# Side-chain swaps in a nanobody designed against CheY

The target is chemotaxis protein CheY.

Target sequence: MHPILIIDDDAELGEMLTEYLAPEGFAATIATRGDSGAELALNGGYTAIILDVMLPGINGFAVLKKIRSQSMVPVIMLTAKGDDIDRILGLEIGADDYLPKPFNPRELVARLRAVLRRMAEPGQEDDSDLIECRELQLWPGARRALLQQQPLDLTSTEFSVLEILAKNAGKVVSKEMLYEGALGRTLSAYDRSLDMHISHLRRKLSEVDDQMVIHTVRGTGYQLEK

Starting nanobody, numbered sequentially along the chain: EVQLVESGGGLVQPGGSLTLSCAASGFTGKIFLMAWYRQAPGKKRELVAGITDSSIQAYADSVKGRFTISRDNAKNSVYLQMNSLRAEDTAVYYCAALVEKSDSPWLGELYWGQGTLVTVSS

Here is the predicted structure of the unmutated complex.
């Protein structure tokens, strides 16, 4: 079972999610405060974090920023309904995905499976799956990325996007494929999550090698050249 | 103590422009997010625009293309340029700042200004 941390001051929601997630293979622990939640996220060995961003008395953006200053553990945000501004700010700070409240718990399971897909199965070996594209090296099993022999600090979602692009180097990968393969959901109107992850990838790649470029193919998707 | 002081509100005709300013003082931690919220009569307070300490901007759909948020980190100030104003933009506008606590940097606290009234008269 995957250990999951839920940071949300709604104890009833936390208990309901714990019960729902258990048969799906997730063991949930609930933290109702931002300070203890952040500490657990950094030190507790959880495989993913579910974080309510705009809680009374808990500042989810501050918790997310703290986590990202020290860790790339997968983080899925629970956001308020309506506007996409919480989503954009959370994704900018480094969340892997979001889910607006109220949500169907099946959607949460789908997001969890997407951010954890690269960990696939316990005990898988990581050495045999090297993907190379010029100076870029990816080990999907270890979730490790090097560019010009330098480590890249990628979120789980950023790694998954880059992995798909690198596996298809030289070919255009559609937005639909990237959403399904990296985000675990279908593309919908006004969803700009992929664009945010691409923007972060572009910045992180260019800091090491300004020749490692992800191209936008307007109306279609993205391409990493061979 | 942390204080947020808004200015620049007032009466403006539809289609007009207005610039809101907010200065933050008295904080002991890093301000990693500054934002503008608004509350119209009979409605819930809503987030209008936000800007991070790395200058990434986000806007509510209702104001995209008309409003621009900017931030001066040296002055700990945030600005909201409001163009093409509509009657629906009439509200009290609140400055908000998300500040990391200096003794618990993994905790943040959201501070609010007192608000400044913007009226777009028909």
């Amino acid at each position: 079972m995957h250990p999951i941390l839920i940071i949300d001051d709604d104890a009833e929601l936390g208990e309901m999610l714990t019960e729902y997630l258990a048969p799906e293979g997730f063991a949930a622990t609930i933290a109702t405060r931002g300070d203890s939640g952040a500490e657990l996220a950094l030190n507790g060995g959880y495989t993913a974090i579910i974080l309510d961003v705009m809680l009374p008395g808990i500042n989810g953006f501050a918790v997310l920023k703290k986590i990202r200053s020290q860790s790339m553990v997968p983080v899925i945000m629970l956001t308020a309904k309506g506007d996409d501004i919480d989503r954009i700010l959370g994704l900018e700070i480094g969340a892997d995905d979001y889910l607006p409240k109220p949500f169907n718990p099946r959607e949460l399971v789908a997001r969890l499976r997407a951010v954890l897909r690269r960990m696939a199965e316990p005990g898988q070996e990581d050495d045999s799956d090297l993907i190379e594209c010029r100076e870029l090296q990816l080990w999907p099993g270890a979730r490790r990325a090097l560019l010009q022999q330098q480590p890249l600090d990628l979120t789980s979602t950023e790694f998954s996007v880059l992995e798909i692009l690198a596996k298809n180097a030289g070919k255009v990968v559609s937005k639909e494929m990237l959403y399904e393969g990296a985000l675990g959901r279908t593309l919908s109107a006004y969803d700009r999550s992929l664009d945010m992850h691409i923007s972060h990838l572009r910045r992180k790649l260019s800091e090491v090698d300004d020749q490692m470029v992800i191209h936008t193919v307007r109306g279609t998707g993205y391409q990493l050249e061979k | 103590e942390v204080q947020l002081v808004e200015s620049g509100g007032g009466l403006v005709q539809p289609g007009g422009s207005l610039t809101l300013s907010c200065a933050a003082s008295g904080f002991t931690g890093k301000i990693f997010l500054m934002a503008w919220y608004r509350q119209a009569p009979g409605k819930k307070r809503e987030l209008v625009a936000g800007i991070t300490d790395s200058s990434i901007q986000a806007y509510a759909d209702s104001v995209k293309g008309r409003f621009t948020i900017s931030r001066d980190n040296a002055k700990n100030s945030v600005y909201l340029q409001m163009n093409s104003l509509r009657a629906e933009d009439t509200a009290v506008y609140y400055c908000a700042a998300l500040v990391e606590k200096s003794d618990s940097p993994w905790l943040g606290e959201l501070y609010w200004g007192q608000g400044t009234l913007v009226t777009v008269s028909s």

All structures and outcomes described here are computational predictions rather than measurements.

## Trial 1: L to V at position 33, I to L at position 56

These two binder swaps are predicted to destabilize the complex. In the starting design, the first incumbent, L33 in CDR1 rests against target L89, and I56 in CDR2 against target E92. Both swaps preserve hydrophobicity, so shape may matter, but the variant cannot be placed reliably.

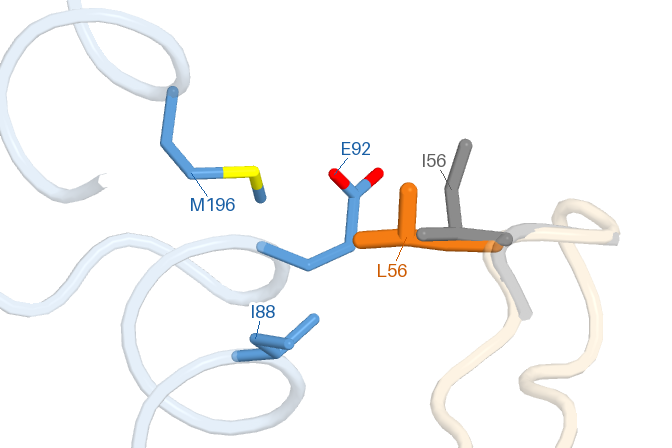
I to L at position 56, overlaid on the incumbent's pose near target I88, E92 and M196, with the old side chain gray, the new one orange and target residues blue. Each close-up shows one of several predicted models, with close polar atoms joined by dashes; some don't hold up in repeat predictions, and the text doesn't count them.

## Trial 2: F to N at position 32, L to Y at position 107

Predicted binding is reduced. Binder F32 lies against target F61, K65 and I93, while L107 in CDR3 grazes target A62. Asparagine may suit that largely nonpolar patch poorly, although the variant's position is uncertain and neither swap is isolated.

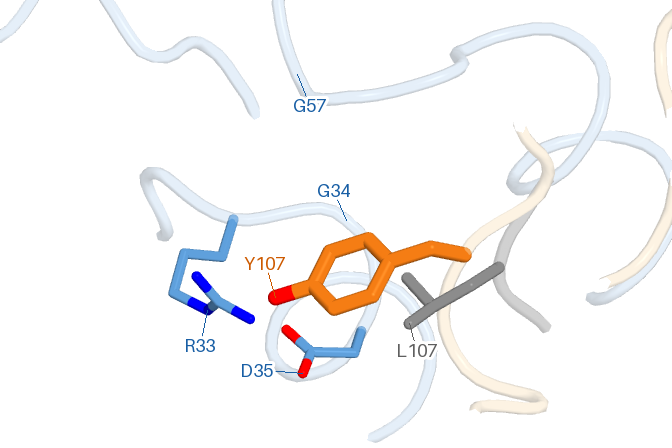
L to Y at position 107, overlaid near target R33, G34, D35 and G57.

## Trial 3: F to Y at position 32, G to V at position 108

The variant is a poorer predicted binder. Tyrosine adds a hydroxyl to the ring beside target F61 and I93, and valine adds bulk where binder G108 skims target N59 and A62. Either could disturb the fit, but no dependable arrangement emerges.

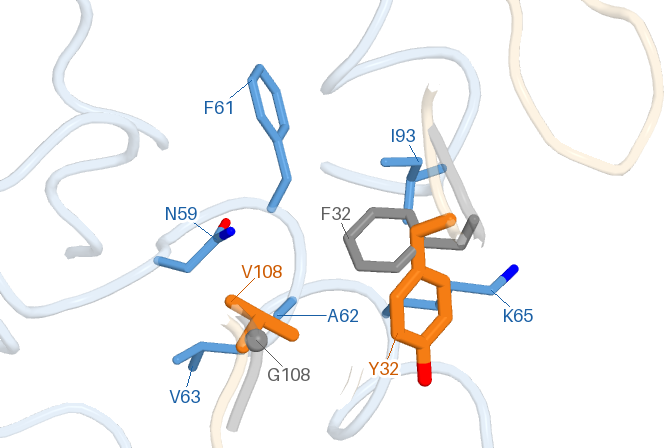
F to Y at position 32 and G to V at position 108, overlaid near target N59, F61, A62, K65 and I93.

## Trial 4: G to Q at position 50, L to Y at position 110

This pair ranks worse than the incumbent. Binder G50 makes marginal contact with target I85 and L89, as binder L110 does with target N59. Glutamine might crowd the hydrophobic pair with a polar group, though the new contacts are unresolved.

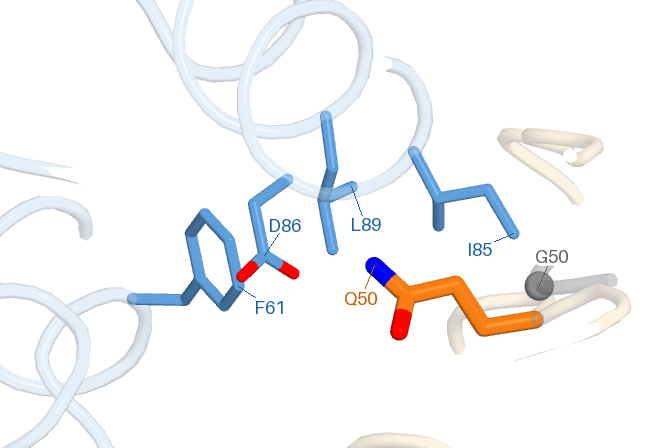
G to Q at position 50, with target F61, I85, D86 and L89.

## Trial 5: I to H at position 56, G to N at position 108

Together, the swaps are predicted to be harmful. Histidine puts a more polar group against target E92, and asparagine may restrict CDR3 beside target N59 and A62. Without a trustworthy placement, both explanations remain tentative.

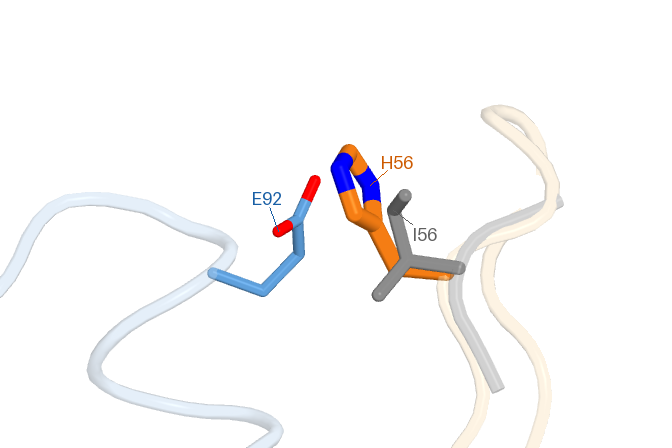
I to H at position 56, overlaid near target E92.

## Trial 6: Q to Y at position 57, W to H at position 106

The result is a poorer predicted binder. In the incumbent, Q57 brushes target I88, and W106 leans on target D35 and K66. The variant has no well-defined placement, and the old contacts do not explain the decline.

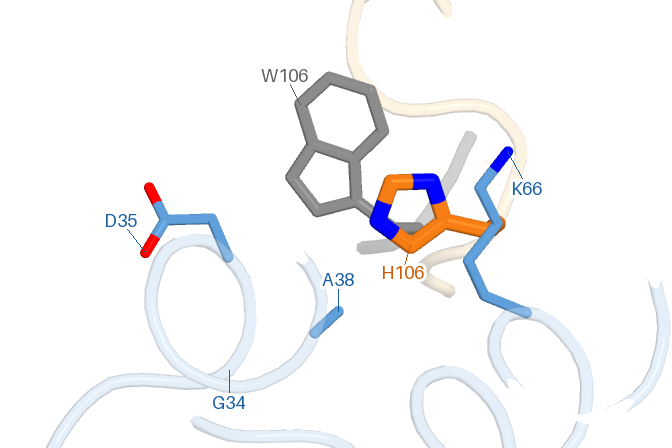
W to H at position 106, overlaid near target G34, D35, A38 and K66.

## Trial 7: D to W at position 53, G to S at position 108

The combination is predicted to destabilize the complex. Binder D53 forms a salt bridge with target K65, which tryptophan cannot replace. That loss is a plausible cause, but serine near target N59 and A62 may contribute, and the variant's geometry is uncertain.

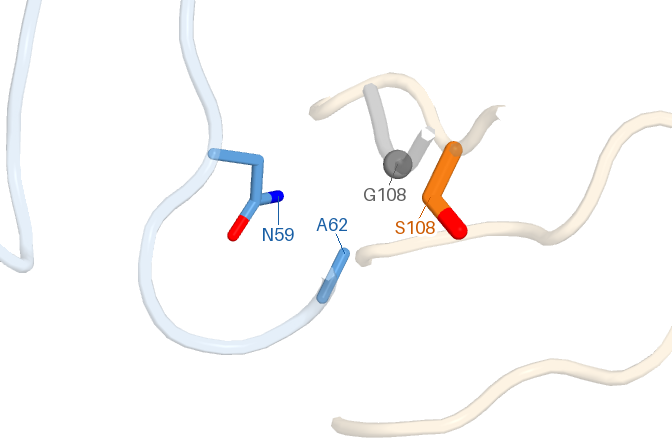
G to S at position 108, overlaid near target N59 and A62.

## Trial 8: G to A at position 108, E to Y at position 109

Predicted binding is again reduced. Binder E109 has no persistent target contact, and the variant cannot be positioned with confidence. Every replacement of binder G108 accompanies a decline, suggesting that the loop needs glycine's size or flexibility beside target N59 and A62, although each comes with a second swap.

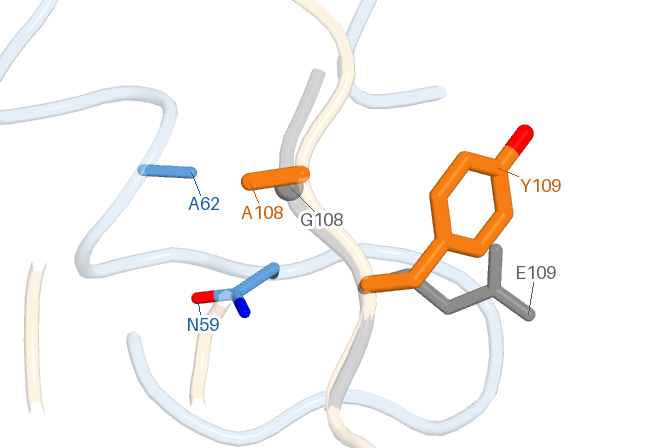
G to A at position 108 and E to Y at position 109, overlaid near target N59 and A62.

## Trial 9: I to D at position 56, L to V at position 98

The variant ranks worse, leaving the starting design as the incumbent. Aspartate could repel target E92, while valine may fall short of target N59 and F61, which binder L98 reaches. The modelled arrangement is too uncertain to confirm either idea.

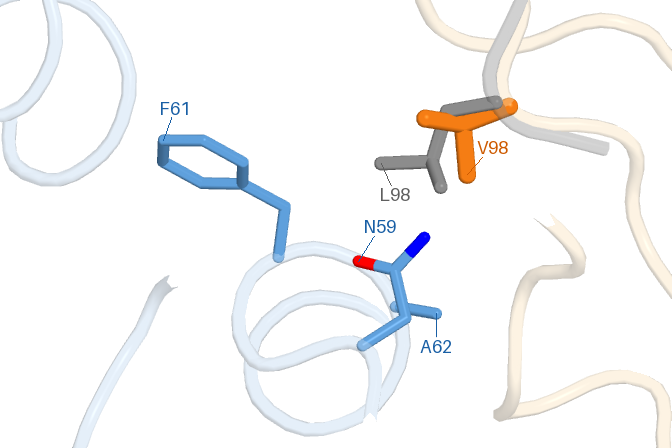
L to V at position 98, overlaid near target N59, F61 and A62.

## Trial 10: W to N at position 106, L to T at position 110

Predicted binding is greatly improved, and both swaps pass into the new incumbent. Binder N106 gives up tryptophan's packing against target D35 and K66 and only brushes K66 and S69. Binder T110 settles against target I58, replacing a glancing contact with N59.

The nanobody shifts, and its Y37 now meets target G57 and hydrogen bonds to the backbones of G57 and I58. The smaller side chains may permit this repositioning, but their contributions cannot be separated.

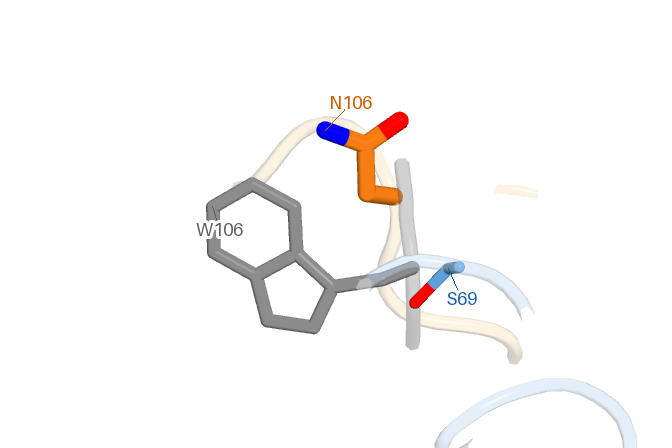
W to N at position 106 near target S69, with the old binder overlaid on the new pose.

## Trial 11: N to Y at position 106, T to V at position 110

These swaps are predicted to destabilize the complex severely. Tyrosine restores aromatic bulk near target K66 and S69, while valine replaces threonine's hydroxyl with a methyl beside target I58. Either might undo the shifted fit, and no reliable placement remains.

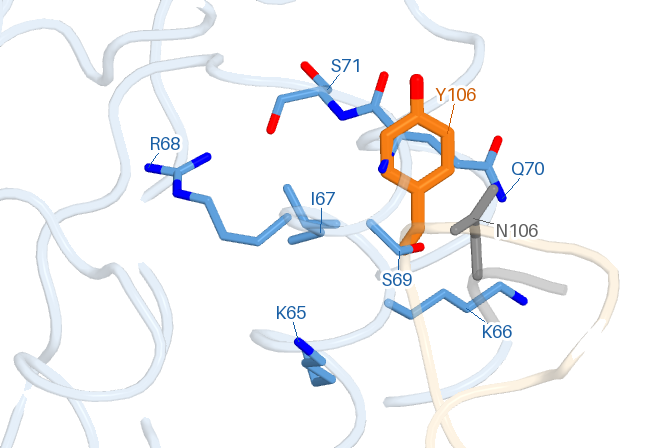
N to Y at position 106, overlaid near target K65, K66, S69 and Q70.

## Trial 12: F to N at position 32, L to W at position 107

This variant ranks far worse than the incumbent. Binder N32 contacts target K65 as phenylalanine does, and binder W107 keeps leucine's contact with target K66 while adding A38. The contacts alone do not account for so large a drop.

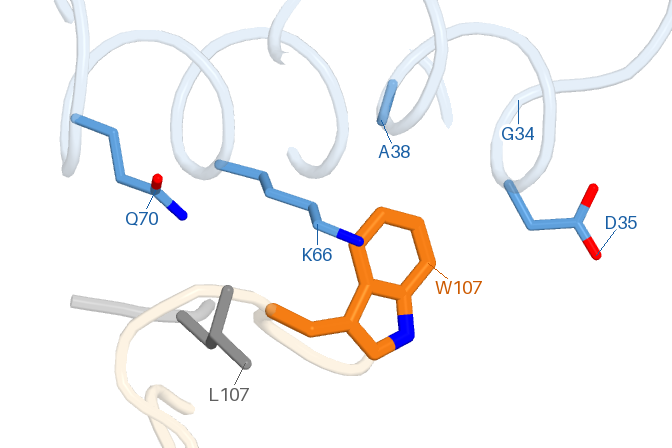
L to W at position 107, with target G34, D35, A38, K66 and Q70.

## Trial 13: I to F at position 56, E to D at position 109

The variant is a better predicted binder and becomes the incumbent. Binder F56 keeps isoleucine's contact with target E92 and also reaches I88 and M196, nonpolar partners suited to an aromatic ring. Neither acid at binder position 109 steadily engages the target, so phenylalanine is the likelier contributor, though it is not tested alone.

The gain comes despite losses: binder L33 leaves target L89, and binder Y37 loses its packing with target G57 and its hydrogen bond to I58.

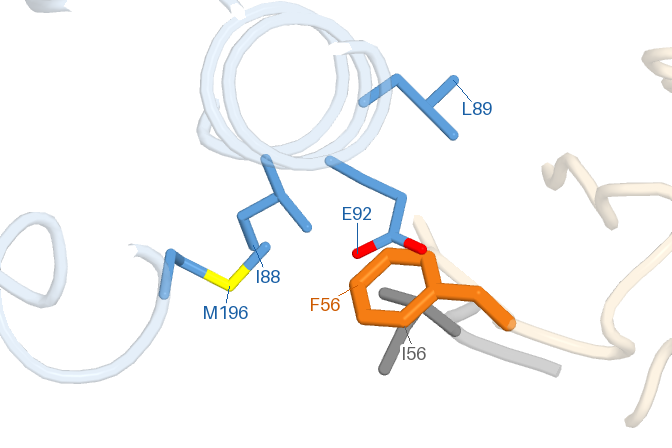
I to F at position 56, with target I88, L89, E92 and M196.

## Trial 14: T to N at position 52, L to V at position 107

The pair is predicted to be harmful and is not kept. Binder N52 turns a faint contact with target E92 into a hydrogen bond. Binder V107 retains target D35, A62, V63 and K66 and adds I58, while binder L33 regains target L89. These apparent gains leave the decline unexplained.

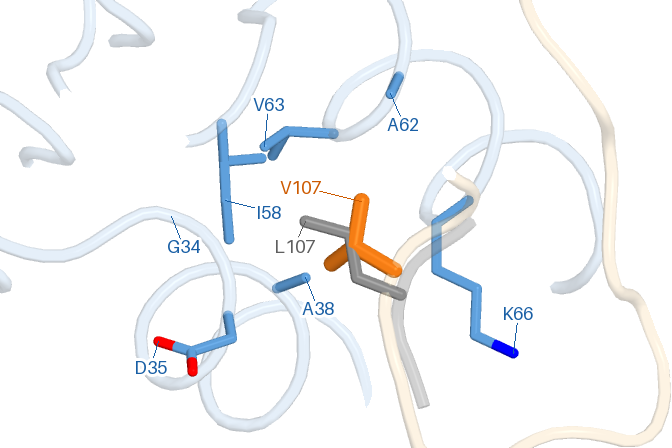
L to V at position 107, with target D35, I58, A62, V63 and K66.

## The swaps carried forward

The best design comes from trial 13. It carries W to N at position 106, L to T at position 110, I to F at position 56 and E to D at position 109. It ranks far better than the start, and its predicted interface is moderately confident.

Final sequence: EVQLVESGGGLVQPGGSLTLSCAASGFTGKIFLMAWYRQAPGKKRELVAGITDSSFQAYADSVKGRFTISRDNAKNSVYLQMNSLRAEDTAVYYCAALVEKSDSPNLGDTYWGQGTLVTVSS

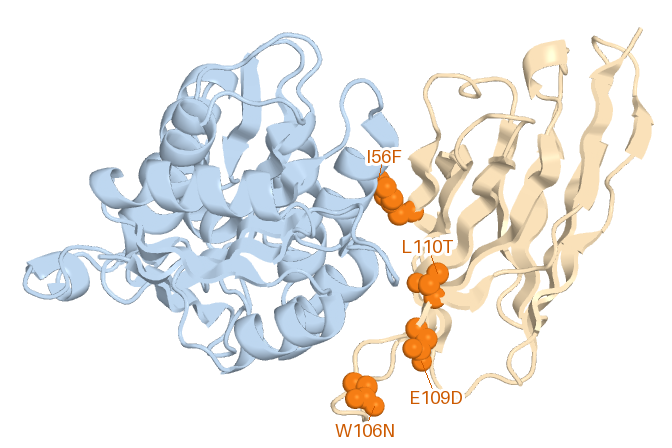
The final complex, with the target pale blue, the binder pale orange and side chains that differ from the start as orange spheres.

## What the predictions favor against CheY

The predictions favor hydrophobic coverage of the target's helices. Binder L47, F56 and A58 together cover target I85, I88, L89, E92 and M196. Binder F32, L33, L98 and L107 cover target F61, A62, V63, K65 and K66, extending to D35 and I93. Binder E100 also rests against target K65. Polar support comes from a salt bridge between binder K64 and target D84 and a backbone hydrogen bond linking binder S104 to target K66. Binder D61 remains near the like charges of target D83 and D84, an untested liability.

Because all swaps come in pairs, preferences at single binder positions are inferences. Small polar residues are favored jointly at 106 and 110, and phenylalanine at 56 alongside aspartate at 109. The predictions argue against replacing F32, L107 or G108, against leucine, histidine or aspartate at 56, and against judging a swap only by the contacts it adds.